# Substitutions in a minibinder against Arenimonas ribonuclease P protein

The target is the ribonuclease P protein component from Arenimonas.

Target sequence: MIGPSTHSYPKSARLRAAPEFQAVFQGGLKHSGVFFRLHFLPNPAGRPRLGMAVPKKAVPLSVARNRIKRVCRERFRLAAVLPSGDYVLVAQRRAATADNSQLRAELTRLLAATAPSGV

Starting binder: DFRSEVIRVFRENGINVDEAEFEIMVDEKEGTLFVIFRNPNDPDEDDPNEVIIIEGEDYEEIAELLRTGDLSDPAVAEKLAQLIIDYQQGDD

A model of the two together, with the target as the first chain:
Amino acid sequence: MIGPSTHSYPKSARLRAAPEFQAVFQGGLKHSGVFFRLHFLPNPAGRPRLGMAVPKKAVPLSVARNRIKRVCRERFRLAAVLPSGDYVLVAQRRAATADNSQLRAELTRLLAATAPSGV
Amino acid sequence: DFRSEVIRVFRENGINVDEAEFEIMVDEKEGTLFVIFRNPNDPDEDDPNEVIIIEGEDYEEIAELLRTGDLSDPAVAEKLAQLIIDYQQGDD
């Protein structure tokens, strides 16, 4: 049973409006993988928020899109430390045929890449 | 306006659009068109729940239209909307 916590996916942790996605795409830092592209727009005064873009052309089946979104939310919710800001994960065509283990491994790597390098 | 005309053509082609949640944007550096909107009839509860990304060779015709067209002309918005729809519905 999931209640309120720092690991939940409440509405305040979601990018919800198209202009918010636009801001991240235009100004965000880009990290690319095989299955996803990650755009990250830092906002130190805020909190981590997640938006997901799973284009129907890349992933035509709705069950596959829902699977990908569920895995993205899971990894974001469970990430240990995320810099504050807006994250947009864009699924690529190869994500449709990847298994959950492959998706999780890349998401972990991409989210880790948003941390500052050095201490 | 340009945005409203694109939405009108989407609706004429059976694409439901929440007008308050619709953005078209171009990343000219990467050669990418993004169309991001909410389809209120899609059971996916995320907002926005529709994303169209056009890049590479498919973007070239759109880039030419945007470079040469008068964006205040409704016919340009209509042509752009149709190119996006053709891309999305193409089986090729």
């Amino acid at each position: 049973m999931i209640g309120p916590s720092t690991h939940s996916y409440p509405k305040s942790a979601r990018l919800r409006a198209a202009p918010e996605f636009q801001a991240v795409f235009q100004g965000g830092l880009k990290h690319s993988g095989v299955f996803f592209r990650l755009h990250f727009l830092p906002n130190p005064a805020g909190r981590p928020r997640l938006g997901m873009a799973v284009p129907k052309k890349a992933v035509p089946l709705s069950v596959a899109r829902n699977r990908i979104k569920r895995v993205c939310r899971e990894r974001f919710r469970l990430a240990a430390v995320l810099p504050s800001g807006d994250y947009v994960l864009v699924a690529q065509r190869r994500a449709a045929t990847a298994d959950n283990s492959q998706l999780r491994a890349e998401l972990t790597r991409l989210l880790a890449a948003t941390a500052p390098s050095g201490v | 306006d340009f945005r409203s005309e694109v939405i009108r053509v989407f609706r004429e082609n059976g694409i439901n659009v929440d007008e308050a949640e619709f953005e078209i944007m171009v990343d000219e550096k990467e050669g990418t068109l993004f169309v991001i909107f909410r389809n209120p009839n899609d059971p996916d509860e995320d907002d926005p729940n529709e994303v169209i990304i056009i890049e590479g060779e498919d973007y070239e015709e759109i880039a030419e239209l945007l470079r040469t067209g008068d964006l205040s002309d409704p016919a340009v918005a209509e042509k752009l909307a149709q190119l996006i729809i053709d891309y999305q519905q193409g089986d090729d």

All structures and binding changes here are computed predictions, not experimental observations.

## 1. V26F

Under V26F, the interface is predicted to become neither stronger nor weaker. Position 26 is in the binder's first strand, and neither valine nor phenylalanine makes a lasting contact with the target. A backbone hydrogen bond from binder G90 to target K57 drops out at no evident cost. The starting design remains the template, meaning the best design so far, on which the next candidate is built.

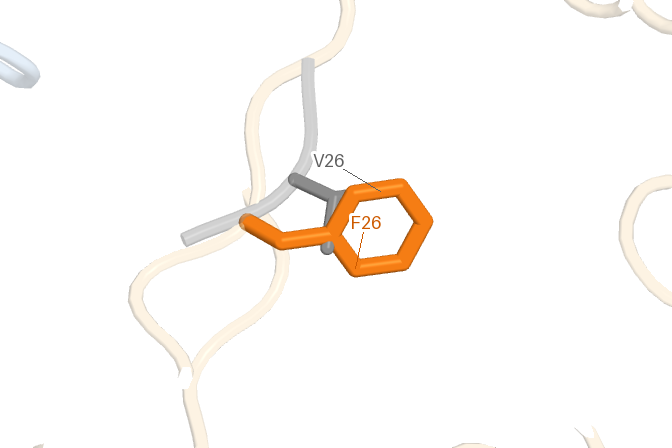
Close-up of V26F, with no target residue near enough to draw; close-ups show the old side chain in gray, the new one in orange and target residues in blue. The close-ups each come from a single predicted structure, whose polar contacts are dashed; a bond that most other predictions lack is treated as absent in the text.

## 2. D47N

Incorporating D47N is expected to boost affinity. The aspartate in this binder loop only grazes target R14, L15, R16 and F21, whereas asparagine rests against target M52 and hydrogen-bonds to its backbone. Unlike a carboxylate, an amide can donate a hydrogen bond, which may explain the gain.

The pose also shifts, so the benefit may not be purely local. Binder I36 reaches target Q22, and the backbone of binder E45 hydrogen-bonds to target R16. Meanwhile, binder D46 loses its salt bridge to target R73, and binder R38 comes near the like-charged target R16. This candidate becomes the template.

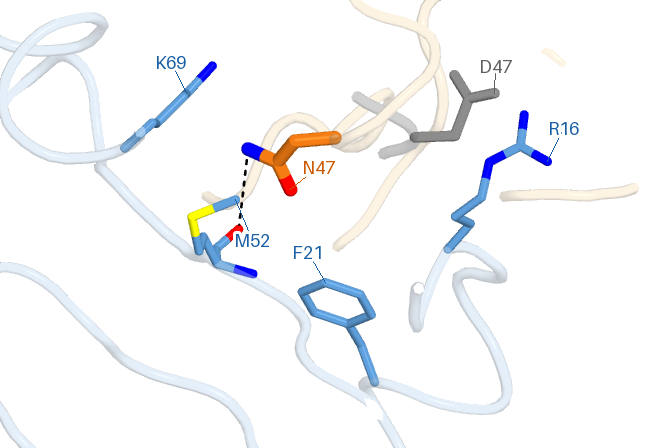
D47N with target R16, F21, M52 and K69.

## 3. E30Q

In this binder, E30Q reduces predicted binding. The loop glutamate forms a salt bridge with target K30, while glutamine, similar in size but neutral, hardly meets it. The missing charge is the likely cause, although binder V51 also loses contact with target F21 and binder R38 moves away from target R16. The template keeps E30.

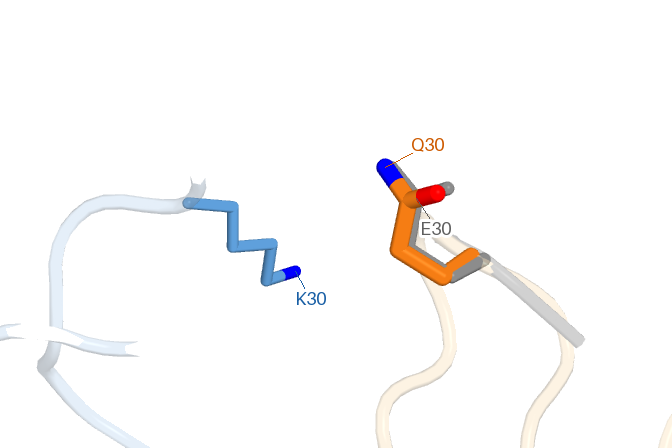
E30Q with target K30.

## 4. E55Q

Per the model, E55Q probably lowers affinity for the target. Binder E55, in a loop, forms a salt bridge with R37 on a target strand, and glutamine only brushes that arginine. This again suggests that a polar group alone cannot replace the negative charge. E55 stays.

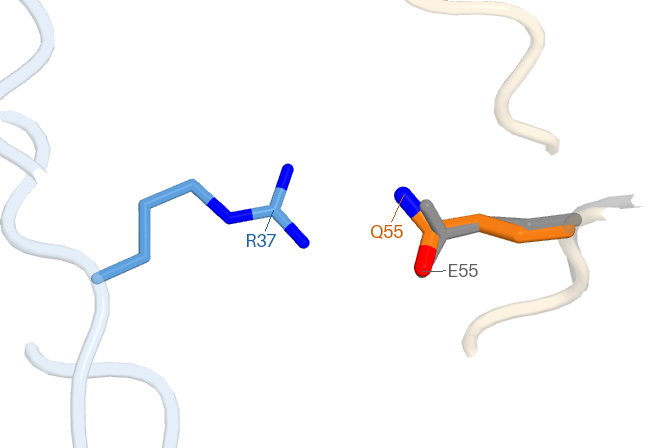
E55Q with target R37.

## 5. N49I

Against the template, N49I is predicted to give a better binder. The asparagine, in the binder's third strand, hydrogen-bonds to the backbone of target R16. Isoleucine gives up that bond and settles against target R16, A17, A18 and F21. The alanines and the aromatic ring offer a nonpolar surface, and burying it plausibly outweighs the lost bond. The template now carries D47N and N49I.

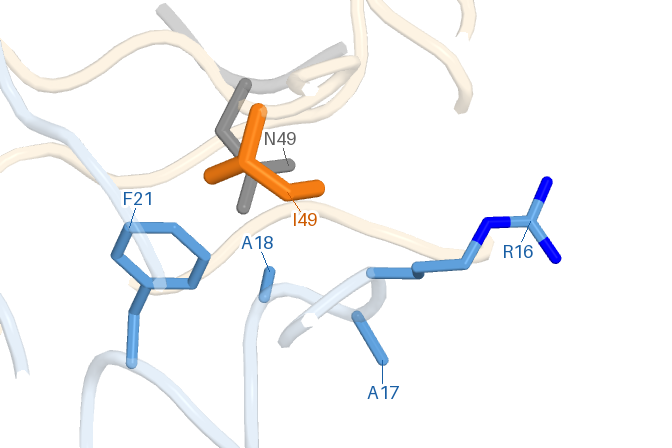
N49I with target R16, A17, A18 and F21.

## 6. F34Y

Variant F34Y is predicted to preserve affinity. Both rings lie against target F25 from the binder's second strand, and the tyrosine hydroxyl adds a hydrogen bond to target R37. That bond may only repay the cost of taking the two groups out of water. The template keeps F34.

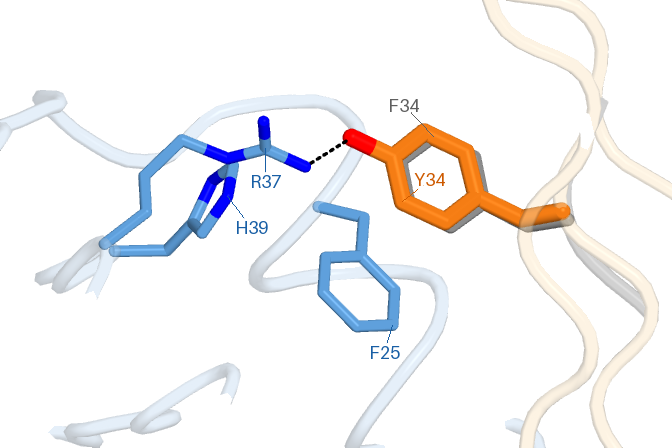
F34Y with target F25, R37 and H39.

## 7. E21R

Under E21R, the modelled interface becomes weaker. Binder E21 sits in a loop, where it touches target A17 and hydrogen-bonds to the backbone of target A18, at the start of a helix. Arginine loses both interactions and merely skims A18. Exposed backbone NH groups at a helix start generally favor an acceptor, which arginine's side chain lacks. The substitution is dropped.

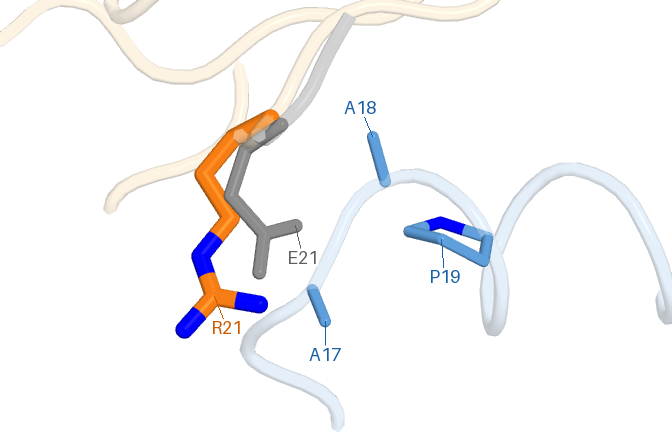
E21R with target A17, A18 and P19.

## 8. E21K

Incorporating E21K is expected to reduce affinity. Like arginine, lysine gives up the contact with target A17 and the bond to target A18, leaving only a glancing touch. The shared result suggests that the site wants an acceptor, though positive charge near this basic target could also hurt. The template is unchanged.

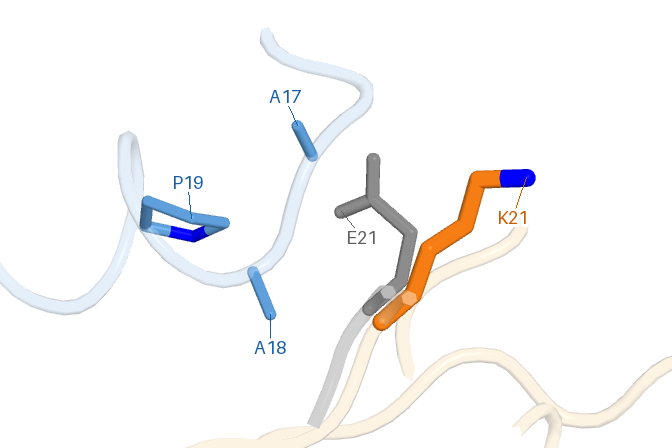
E21K with target A17, A18 and P19.

## 9. E21L and I53L

In this binder, E21L with I53L sharply reduces predicted binding. L21 still touches target A17 but cannot hydrogen-bond to target A18. In the binder's third strand, I53 lies against target P55, while leucine, branched differently, loses that contact and just grazes target R37 and V90.

Binder I49 also slips off target A18, and a new salt bridge from binder D44 to target R73 evidently does not compensate. Either substitution could contribute to the drop, and neither is carried forward.

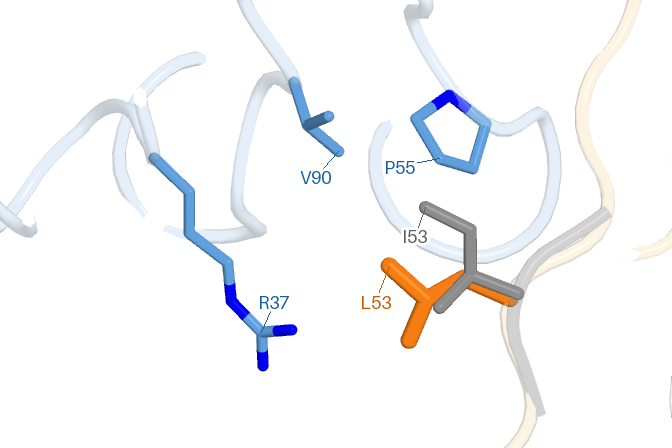
I53L with target R37, P55 and V90.

## 10. E23R

Per the model, E23R probably does not alter affinity. From the binder's first strand, both side chains lie across target A18, P19 and Q22, and arginine adds a hydrogen bond to Q22. Since reversing the charge makes little difference, charge seems unimportant here. The template keeps E23.

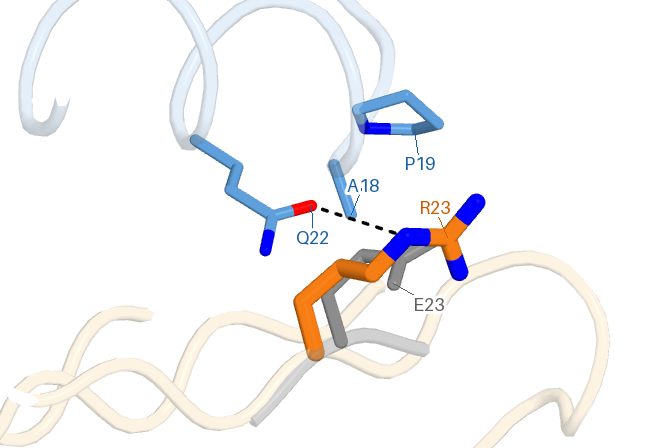
E23R with target A18, P19 and Q22.

## 11. E23I and F37A

Against the template, E23I with F37A is predicted to leave binding about the same. Isoleucine covers target A18, P19 and Q22 as glutamate does. Binder F37, in the second strand, has only a marginal contact with target A18, and alanine has none that persists. Little changes at the interface, which fits the result, and neither substitution is kept.

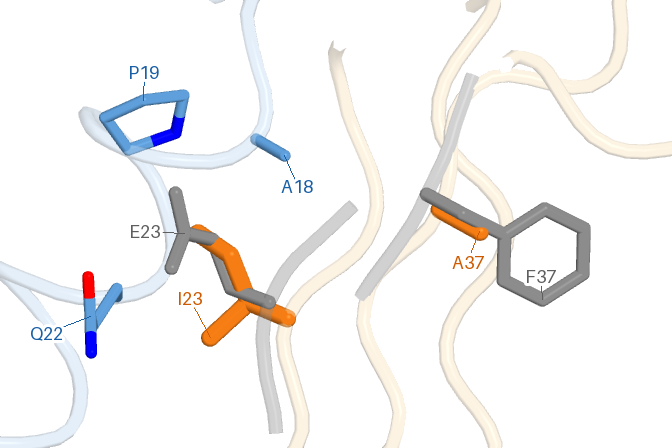
E23I and F37A with target A18, P19 and Q22.

## 12. M25I

Variant M25I is predicted to lower affinity. In the binder's first strand, methionine and isoleucine both touch Q22, F25 and Q26 on the target helix, so the contacts do not explain the loss. Possibly the flexible, unbranched methionine follows that surface more closely. M25 stays.

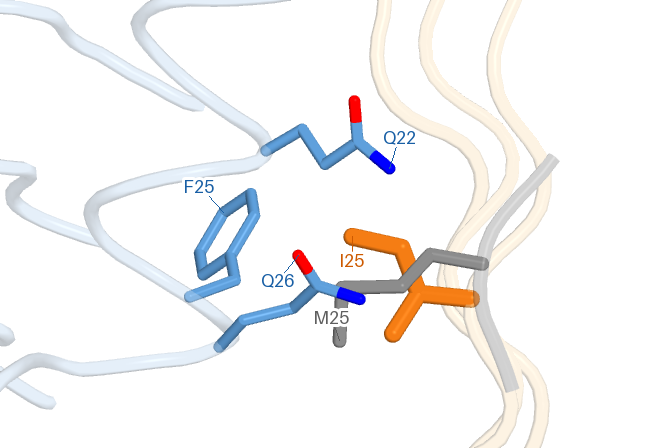
M25I with target Q22, F25 and Q26.

## 13. D44P

Under D44P, the interface is expected to become weaker. The loop aspartate forms a salt bridge with target K69, while proline makes no lasting target contact. Binder D27 and E30 also lose their salt bridges to target K30, and binder P48 leaves target R16, though binder I53 gains contact with target R37. Proline may disturb the loop's geometry as well as removing its charge. The template keeps D44.

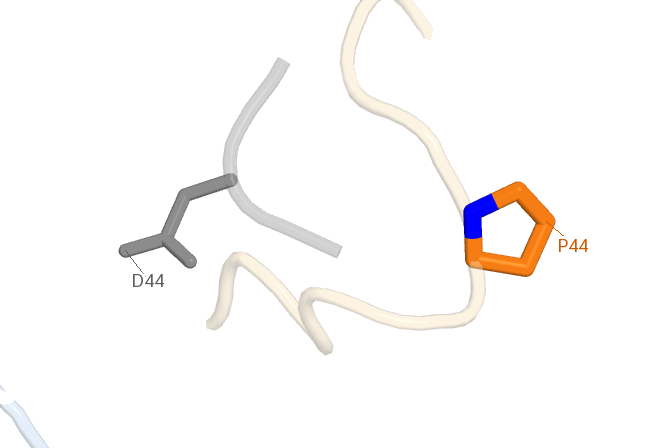
D44P, with the old binder laid onto the new pose and no target residue near enough to draw.

## 14. I49V

Incorporating I49V is not expected to alter affinity. Valine is one carbon smaller but still reaches target R16, A17, A18 and F21. A branched hydrophobic side chain of either size appears sufficient for this patch. The template retains I49.

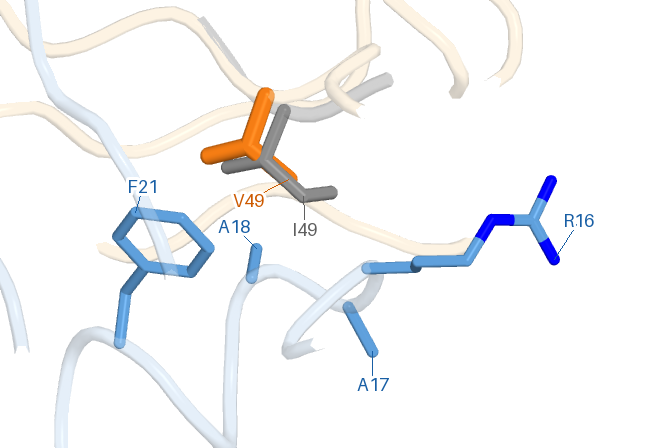
I49V with target R16, A17, A18 and F21.

## 15. E21Q and E30D

In this binder, E21Q with E30D boosts predicted binding. Q21 keeps the contact with target A17 and the hydrogen bond to the backbone of target A18, so that bond needs no negative charge. The shorter D30 keeps the salt bridge to target K30 while losing glutamate's additional packing against it.

No new contact explains the gain, and neither substitution is tested alone, so the credit belongs to the pair. Both join D47N and N49I in the template.

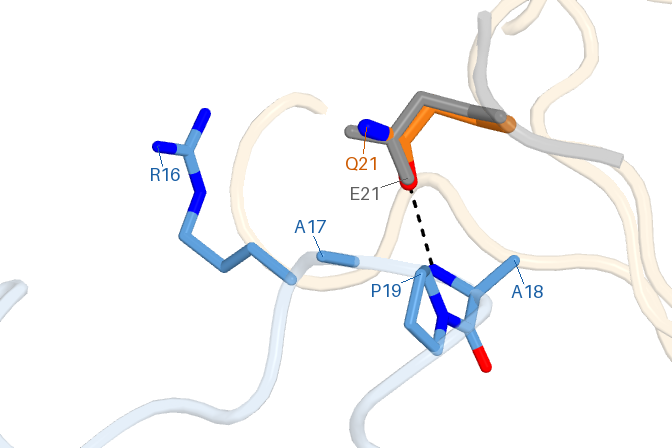
E21Q with target R16, A17, A18 and P19.

## 16. R38K

Per the model, R38K probably leaves affinity unchanged. Binder R38, in the second strand, sits near the positive charge of target R16, whereas lysine makes no persistent target contact. Relieving that proximity brings no clear benefit, so any repulsion is probably mild. R38 stays.

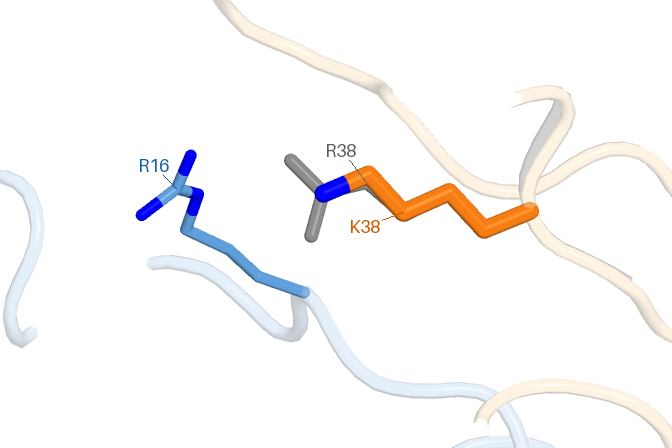
R38K with target R16.

## 17. P43A and I54V

Against the template, P43A with I54V is predicted to give an equivalent binder. Position 43 is in a binder loop and position 54 in the third strand. Neither engages the target before or after substitution, despite having neighbors that do. The pair is not adopted.

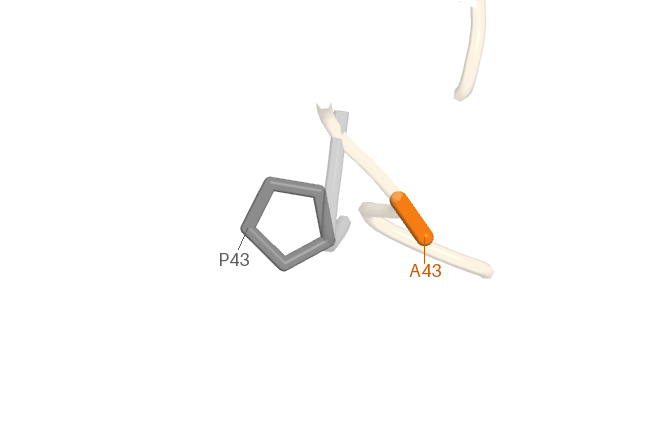
P43A, with no target residue near enough to draw.

## 18. E23A

Variant E23A is predicted to preserve affinity. Alanine gives up the packing against target A18, P19 and Q22, retaining only a light touch on Q22. Along with the arginine and isoleucine candidates, this suggests that position 23 contributes little even though it lies in the interface. The template keeps E23.

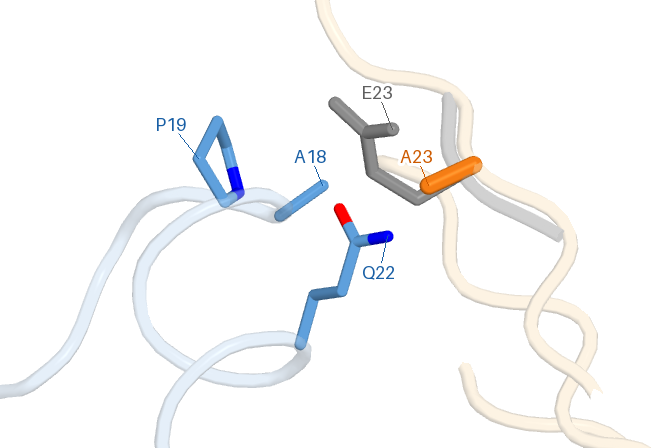
E23A with target A18, P19 and Q22.

## 19. Q21I and I49D

Under Q21I and I49D together, the interface is predicted to become much weaker. The model cannot place this binder reliably, so its new contacts are unknown. In the template, Q21 hydrogen-bonds to target A18, which an isoleucine side chain cannot do, and I49 covers the largely nonpolar patch around target F21, where aspartate would be costly to bury. Both are plausible causes that this candidate cannot separate, and neither substitution is kept.

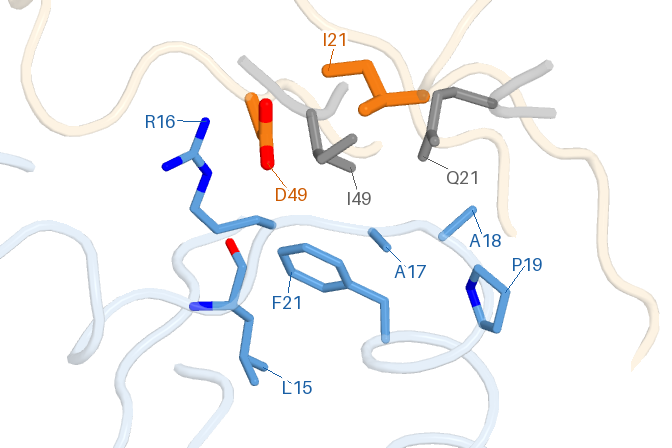
I49D and Q21I with target L15, R16, A17, A18, P19 and F21.

## The best design and what the target wants

The best design is candidate 15, carrying E21Q, E30D, D47N and N49I. It is predicted to bind far better than the starting design, with a confidently modelled interface.

Final binder: DFRSEVIRVFRENGINVDEAQFEIMVDEKDGTLFVIFRNPNDPDEDNPIEVIIIEGEDYEEIAELLRTGDLSDPAVAEKLAQLIIDYQQGDD

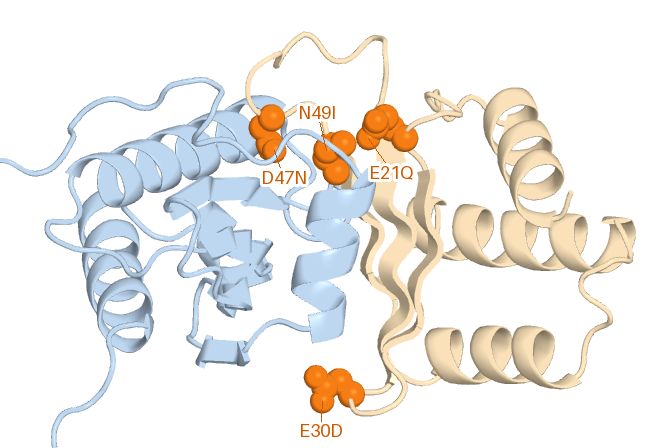
The final complex, with the target in pale blue, the binder in pale orange and the side chains that differ from the start as orange spheres.

The predictions favor nonpolar cover over target A17, A18, F21 and F25. That means isoleucine or valine at binder position 49, methionine over isoleucine at 25, and either phenylalanine or tyrosine at 34. Binder I36 and V51 also cover this surface but are never varied. I53, against target P55 and V90, is the safer choice, although leucine is tested only in a pair.

For contacts with the target backbone, the predictions favor asparagine at binder position 47, beside target M52, and glutamine or glutamate at 21, bonded to target A18. Around these sites they favor acidic binder residues: D30 or E30 for target K30, D44 for target K69, and E55 for target R37. Binder position 23 tolerates very different side chains, and the substitutions at 26, 37, 38, 43 and 54 make little difference.

The predictions argue against neutralizing binder position 30 or 55, putting proline at 44, or placing a basic residue at 21. The largest predicted losses come when a hydrophobic residue at 21 is combined with leucine at 53 or aspartate at 49.